# Designing a minibinder for a polyketide cyclase

The target, a polyketide cyclase from Actinomycetes, presents a surface of helix and neighboring loops, with nonpolar side chains, exposed backbone and several charges. A 65-residue minibinder covers it using two helices.

Target sequence: MASVKKELIIEAPAEQIWAIIRDFVAGPVRMAPGFATDSKLDGQDVRVVEFANGSTLRERLITLDEDERRFVYSIIGGSVTPAHNNASMQVFPHGDAHTRFVWRHDVLPAELADAFSPGMDEGLRVFKQTQEAAV

Starting binder sequence: SDDDEEEAEELRRQIQAVEVLIVKLGNPIMFAQRGGDPEEVKRVRKEAKVAQAIRKALQEALAAL

Modelled complex:
Amino acid sequence: MASVKKELIIEAPAEQIWAIIRDFVAGPVRMAPGFATDSKLDGQDVRVVEFANGSTLRERLITLDEDERRFVYSIIGGSVTPAHNNASMQVFPHGDAHTRFVWRHDVLPAELADAFSPGMDEGLRVFKQTQEAAV
Amino acid sequence: SDDDEEEAEELRRQIQAVEVLIVKLGNPIMFAQRGGDPEEVKRVRKEAKVAQAIRKALQEALAAL
């Protein structure tokens, strides 16, 4: 399967979650400190994110949609250079105080979807824990 | 040349395969953050370094065509 989707409920307000996601350069470390260990701007529209496992990803900003609370990026290099990648994070309200968070990757070669999945799970575990502690 | 094009396609396939391996090798290292075996982490980091070196060599071979 060339696609992976992760979805979870975060017991924190949607505006709090979106404020982190929309912060292109600082967002990854704010989102999941200790999982993402550094993030730097490289040019106008690329962030270079370092992870605790020593890997790096070069991620190009594609869309930052404030109305839909939808952020889209593409992995274009670093420790891997997918032949194709489109990734999105979207933030939905879940009642007045919580968030439904959706994270997708569409990738080629298709084997990268399953390869990314465990790291995405770990990132989301840190994300949920971090943001709920900050409420 | 046709031979160069055929070699480039094979190198690209090999680069993709090693990149999938690199991502997979990174997963146990992430999980070790929660109390993994230090010797297993050391071994996996060494394997990841070797995989990255292989990737780099393949990329250089592709660029030389």
């Amino acid at each position: 399967m060339a696609s992976v989707k992760k979805e979870l409920i975060i017991e924190a307000p949607a505006e709090q979650i979106w404020a982190i996601i929309r912060d292109f350069v600082a967002g990854p470390v704010r989102m999941a400190p200790g999982f993402a260990t550094d993030s730097k701007l490289d040019g106008q529209d690329v962030r270079v994110v370092e992870f605790a496992n020593g890997s790096t990803l070069r991620e190009r900003l594609i869309t930052l949609d404030e109305d839909e609370r939808r952020f889209v990026y593409s992995i274009i290099g670093g420790s891997v250079t997918p032949a194709h990648n489109n990734a999105s994070m979207q933030v939905f309200p879940h009642g007045d105080a919580h968030t439904r968070f959706v994270w997708r990757h569409d990738v080629l070669p298709a084997e990268l979807a399953d390869a990314f999945s465990p790291g995405m799970d770990e990132g989301l575990r840190v994300f949920k824990q971090t943001q709920e502690a900050a409420v | 040349s046709d031979d160069d094009e055929e070699e480039a396609e094979e190198l690209r396939r090999q680069i993709q395969a090693v990149e999938v391996l690199i991502v997979k090798l990174g997963n146990p290292i992430m999980f070790a953050q929660r109390g993994g075996d230090p010797e297993e982490v050391k071994r996996v980091r060494k394997e990841a370094k070797v995989a990255q070196a292989i990737r780099k060599a393949l990329q250089e071979a592709l660029a030389a065509l």

All structures and binding outcomes here are computational predictions, and none has been measured. Each variant is built from and compared with the reference, the best design so far, initially the starting binder. Mutations are always in the binder.

## 1. What do Gln16Asp, Gly26Leu, Glu40Arg and Arg55His do together?

Result: Predicted binding is weaker, so the reference stands. Binder Gly26 makes a backbone hydrogen bond to target Asn53, which leucine only grazes. Binder His55 lacks arginine's bond to the target Gly78 backbone, position 16 stays against target Pro109, and position 40 remains outside the interface. The lost bonds may matter, but no mutation is isolated.

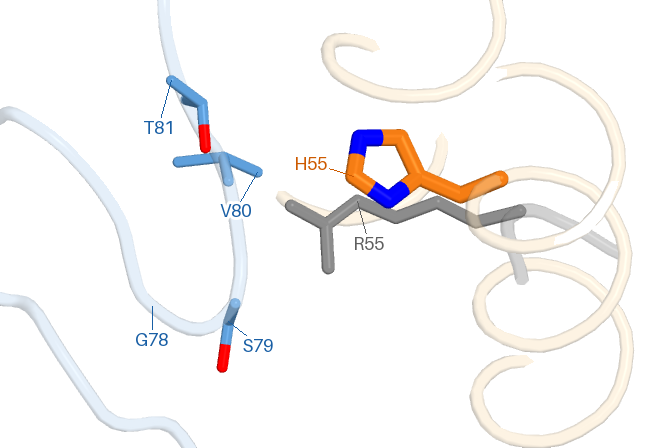
Arg55His is shown with the old side chain gray, the new one orange and target Gly78 to Thr81 blue. Throughout, dashed lines are the polar contacts of just the one model drawn; some don't hold up in repeat predictions, and the text doesn't count them.

## 2. What does Glu19Pro do?

Result: Predicted binding is much weaker, and the mutation is dropped. Binder Glu19 rests on target Val80 and hydrogen-bonds to the target Thr81 backbone. The variant cannot be placed reliably, possibly because proline, lacking a backbone NH, disrupts the first helix.

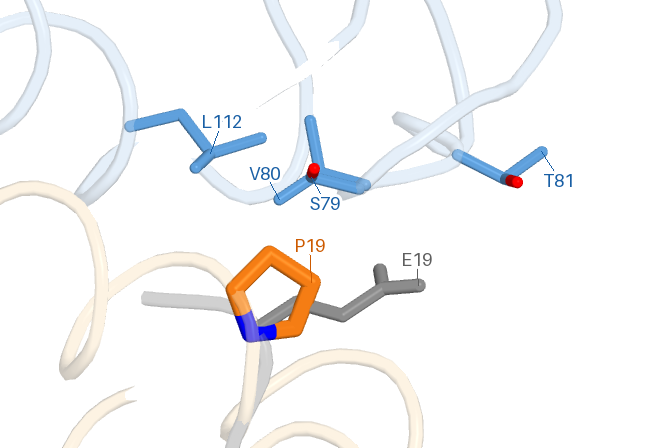
Glu19Pro is overlaid on the earlier pose beside target Ser79, Val80, Thr81 and Leu112.

## 3. How does Val23Arg fare?

Result: The variant is rejected, with much weaker predicted binding. Binder Val23 nestles among target Val80, Ala115 and Phe116. Arginine finds no lasting contact, and the binder sits differently, suggesting that this nonpolar patch cannot accommodate a long, charged side chain.

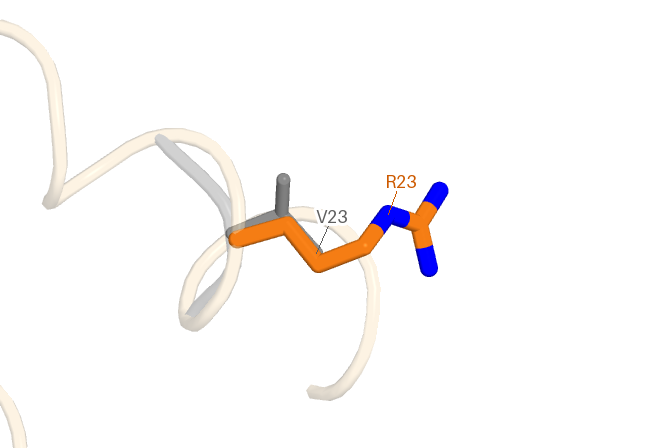
Val23Arg is shown with the old binder overlaid on the new pose.

## 4. What follows from Ile29Phe?

Result: Predicted binding weakens, so isoleucine stays. It touches target Asn53, while phenylalanine also reaches target Ala52. However, binder Gly26 and Asn27 lose their hydrogen bonds to the target, so the ring may cost its neighbors their fit.

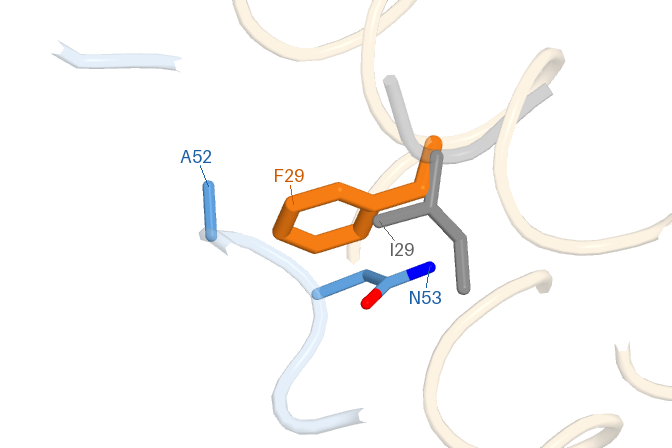
Ile29Phe appears beside target Ala52 and Asn53.

## 5. What does Gln16Asp do alone?

Result: Predicted binding is stronger, making this the new reference. Both side chains lie against target Pro109. Elsewhere, binder Ile22 and Arg55 gain contact with target Val80, and binder Gln52 bonds to the target Ser79 backbone. The shorter side chain may let the binder settle against that loop. Variant 1's setback therefore probably involves its other mutations.

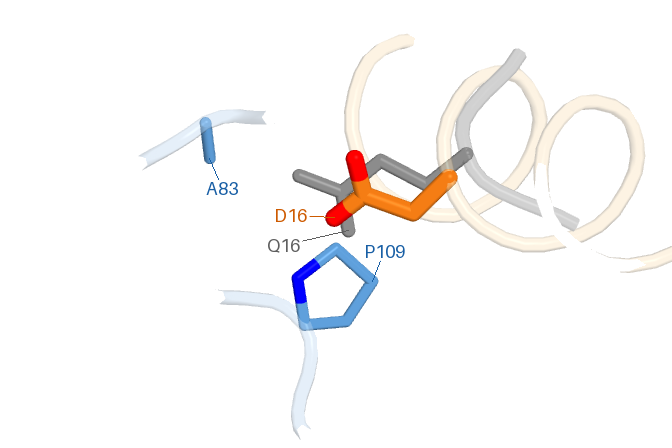
Gln16Asp is drawn with target Ala83 and Pro109.

## 6. What happens with Asn27Arg?

Result: Much weaker predicted binding rules it out. Both residues touch target Pro118, but only asparagine hydrogen-bonds to the target Ala115 backbone. Binder Gly26 also loses its bond to target Asn53. A compact amide seems to suit this spot, and new contacts elsewhere do not compensate.

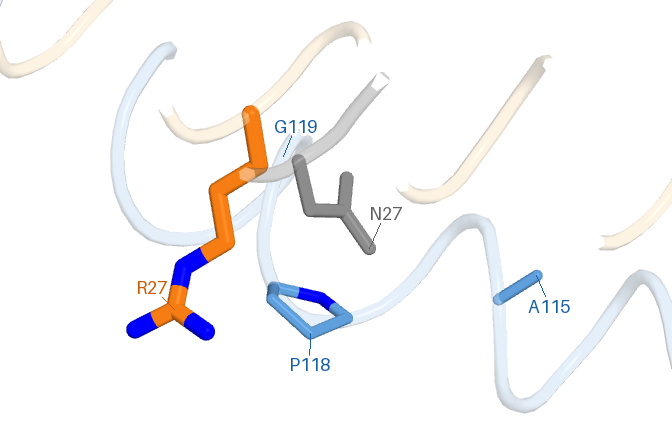
Asn27Arg appears with target Ala115, Pro118 and Gly119.

## 7. How do Glu19Ser, Val23Leu, Gly26Ala and Arg55Asn combine?

Result: Predicted binding is much weaker, and the set is discarded. Binder Ser19 keeps the bond to the target Thr81 backbone, and binder Leu23 adds contact with target Leu112. Binder Ala26 loses the bond to target Asn53, while binder Asn55 loses those to target Gly78 and Ser79. Added bulk at positions 23 and 26 may displace the helix, though neither is tested alone.

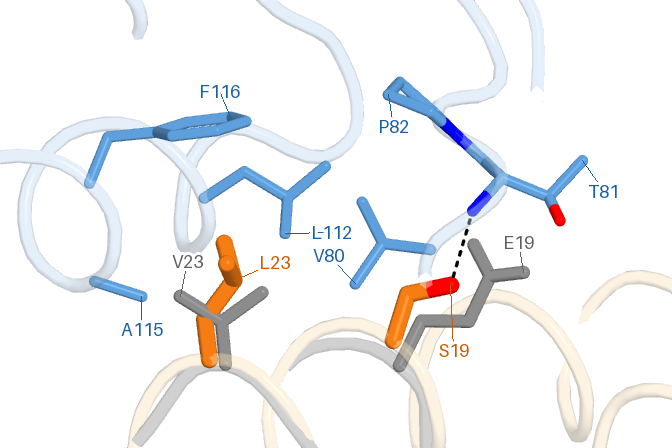
Val23Leu and Glu19Ser are shown near target Val80, Thr81, Leu112, Ala115 and Phe116.

## 8. What about Asp16Ser, Glu19Ser, Glu39Lys and Arg55Asn?

Result: The reference holds, because predicted binding is weaker. Both serines keep their positions' main contacts, and position 39 has none before or after. Binder Asn55 retains only the bond to target Ser79 from arginine's broad hold on the loop. That reduction, or giving up binder Asp16, could explain the decline.

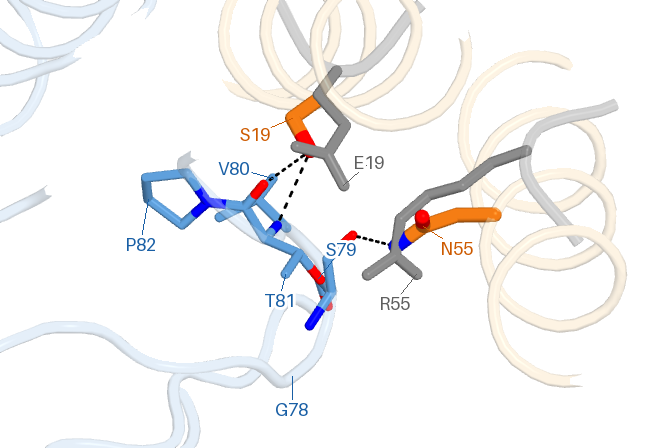
Arg55Asn and Glu19Ser appear along target Gly78 to Pro82.

## 9. What comes of Asn27Thr, Arg34Asp, Gln52Phe and Arg55Val?

Result: Predicted binding becomes much weaker, and none is kept. Position 34 swaps its salt bridge from target Glu122 to target Arg125. Positions 27, 52 and 55 lose their hydrogen bonds to the target, and the binder shifts. The new packing of binder Phe52 against target Gly54, Ser55 and Ser79 apparently cannot offset those losses.

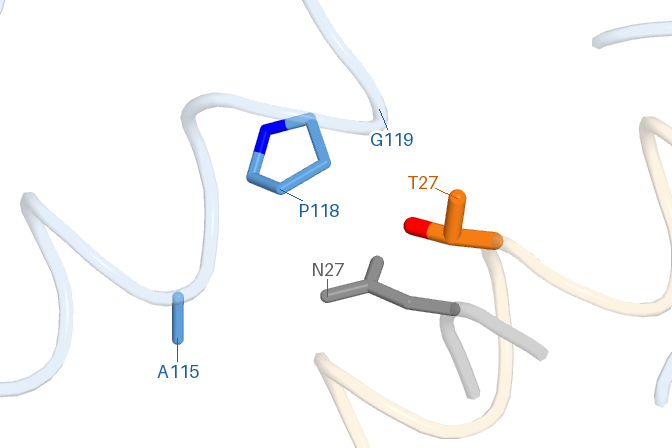
Asn27Thr is drawn beside target Ala115, Pro118 and Gly119.

## 10. How does Phe31Asn fare?

Result: Predicted binding is about the same, so phenylalanine stays. Its ring lies on target Pro118 and Glu122, whereas asparagine has no persistent partner. Either that packing contributes little, or a new bond from binder Gln33 to the target Ala52 backbone compensates.

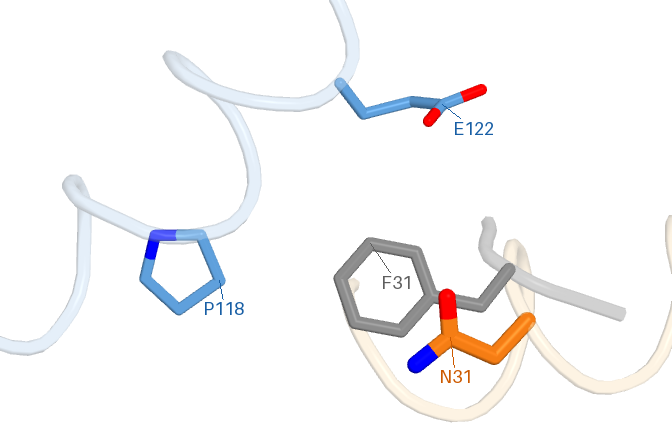
Phe31Asn appears with target Pro118 and Glu122.

## 11. What do Glu19Ser, Gln52Lys, Arg55His and Gln59Leu do together?

Result: They give stronger predicted binding and all enter the reference. Binder Ser19 preserves the bond to the target Thr81 backbone. On the binder's second helix, Lys52 trades a bond to target Ser79 for bonds to target Gly54 and Ser55. Binder His55 gives up target Gly78 but bonds to target Ser79 and Thr81, and position 59, previously free, brushes target Thr81. This rearranged polar network may fit better, but the credit belongs to the set.

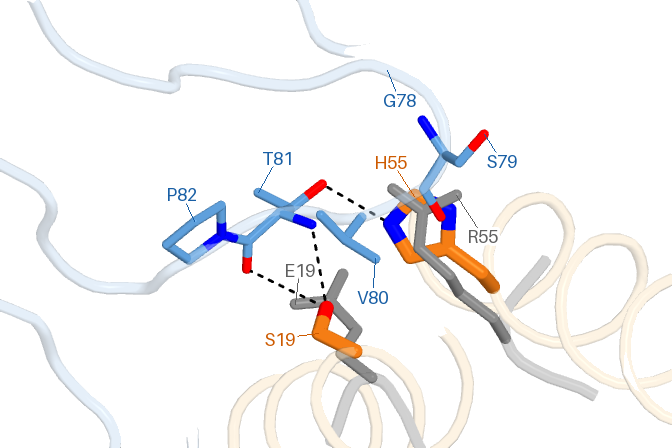
Arg55His and Glu19Ser are shown along target Gly78 to Pro82.

## 12. What does Pro28Gln do?

Result: Predicted binding strengthens, and this variant becomes the reference. Neither residue has a lasting target contact, and nearby contacts are both gained and lost, leaving no clear explanation. Removing proline may allow a more regular first helix.

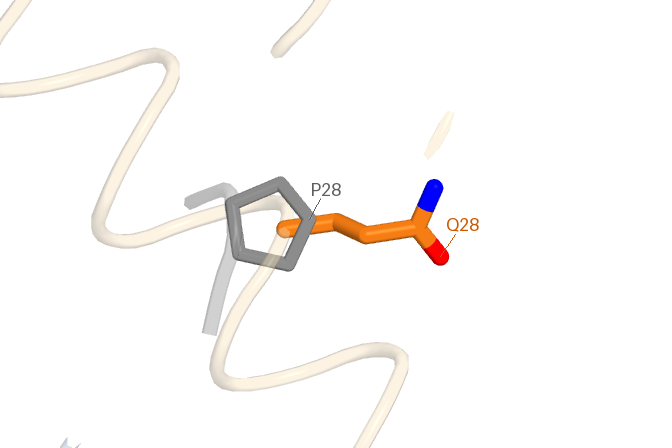
Pro28Gln is shown with no target residue near enough to draw.

## 13. What happens with Met30Phe?

Result: Predicted binding hardly changes, and methionine remains. Phenylalanine keeps contact with target Gly119 and Glu122, leaves target Pro118, and reaches target Phe35, Ala52 and Asn53. The site seems to accept either large nonpolar residue, with no benefit from the wider reach.

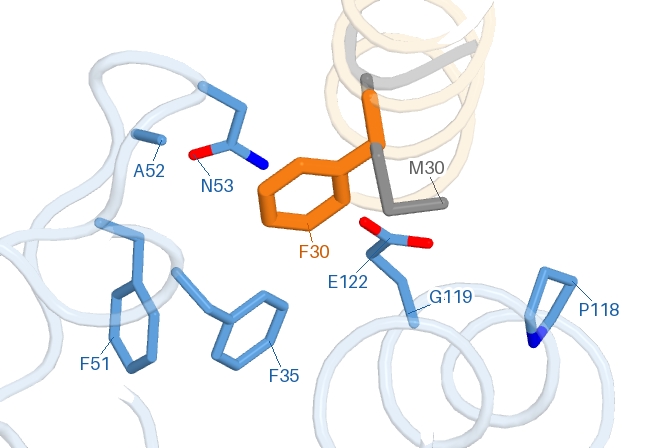
Met30Phe is drawn among target Phe35, Ala52, Asn53, Pro118, Gly119 and Glu122.

## 14. What follows from Gln33Thr?

Result: With predicted binding essentially level, the reference stays. Threonine loses glutamine's bond to the target Ala52 backbone, while binder Arg45 gains one to the target Asn53 backbone, perhaps an even exchange.

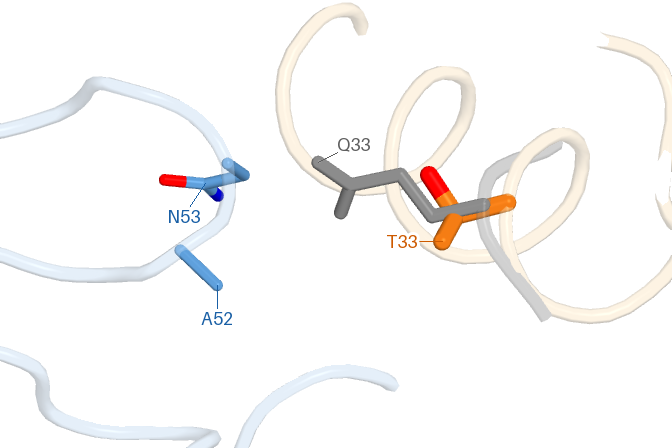
Gln33Thr appears beside target Ala52 and Asn53.

## 15. How does Arg34Lys fare?

Result: Predicted binding is similar, so arginine is retained. Lysine no longer rests against target Arg125, though it stays near that like charge. It keeps the salt bridge to target Glu122, suggesting that either positive residue serves.

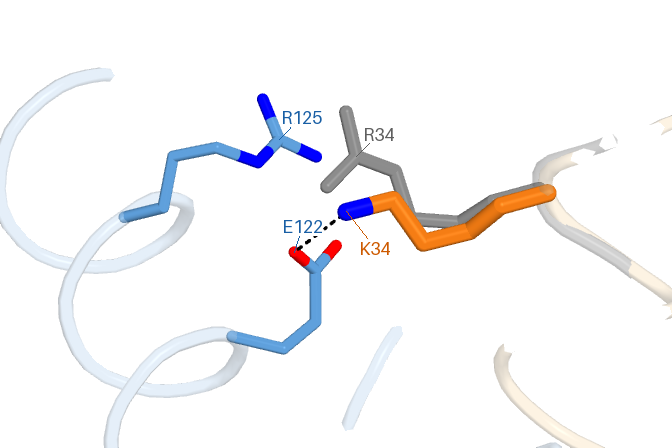
Arg34Lys is shown with target Glu122 and Arg125.

## 16. What does Gln33Ile do?

Result: The reference stays, as predicted binding is essentially unchanged. Isoleucine only skims target Ala52, where glutamine makes a hydrogen bond, and binder Arg45 again bonds to target Asn53. Glutamine's bond appears replaceable.

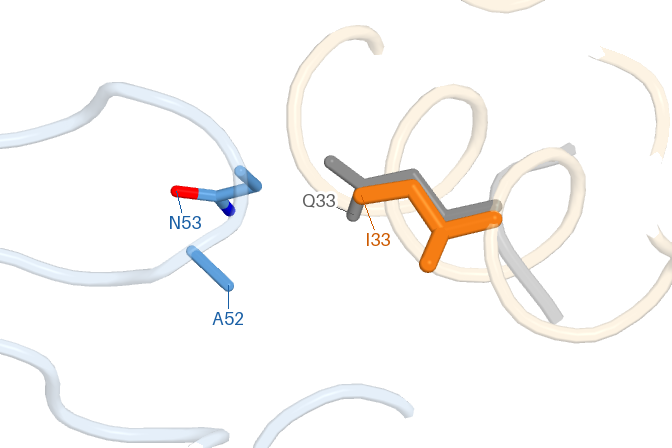
Gln33Ile is drawn with target Ala52 and Asn53.

## The final design

Variant 12 is the best overall, with much stronger predicted binding than the start and a confidently modelled interface. It carries Gln16Asp, Glu19Ser, Pro28Gln, Gln52Lys, Arg55His and Gln59Leu.

Final sequence: SDDDEEEAEELRRQIDAVSVLIVKLGNQIMFAQRGGDPEEVKRVRKEAKVAKAIHKALLEALAAL

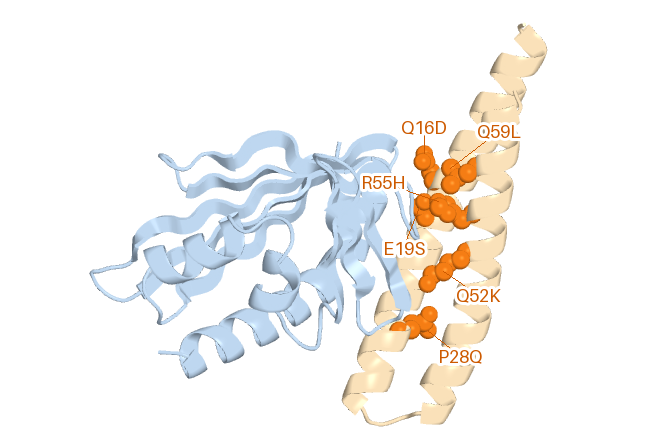
The whole complex shows the target in pale blue, the binder in pale orange and side chains changed from the start as orange spheres.

## What this target wants from a binder

The predictions favor a close-fitting first helix. Binder Val23 supplies a compact nonpolar group for target Ala115 and Phe116, and binder Asn27 a short amide for the target Ala115 backbone. Binder Gly26 bonds to target Asn53, although its replacements are tested only in combinations. Aspartate is preferred to glutamine at position 16, beside target Pro109.

Around target Gly54 and Ser79 to Thr81, the predictions favor hydrogen-bonding partners: binder Ser19, Lys52 and His55, supported as a set with Leu59. Position 30 accepts methionine or phenylalanine, position 34 accepts arginine or lysine opposite target Glu122, and positions 31 and 33 tolerate the changes tried.

The predictions disfavor proline at binder positions 19 and 28, arginine at 23 or 27, phenylalanine at 29 and, less certainly, added bulk at 26.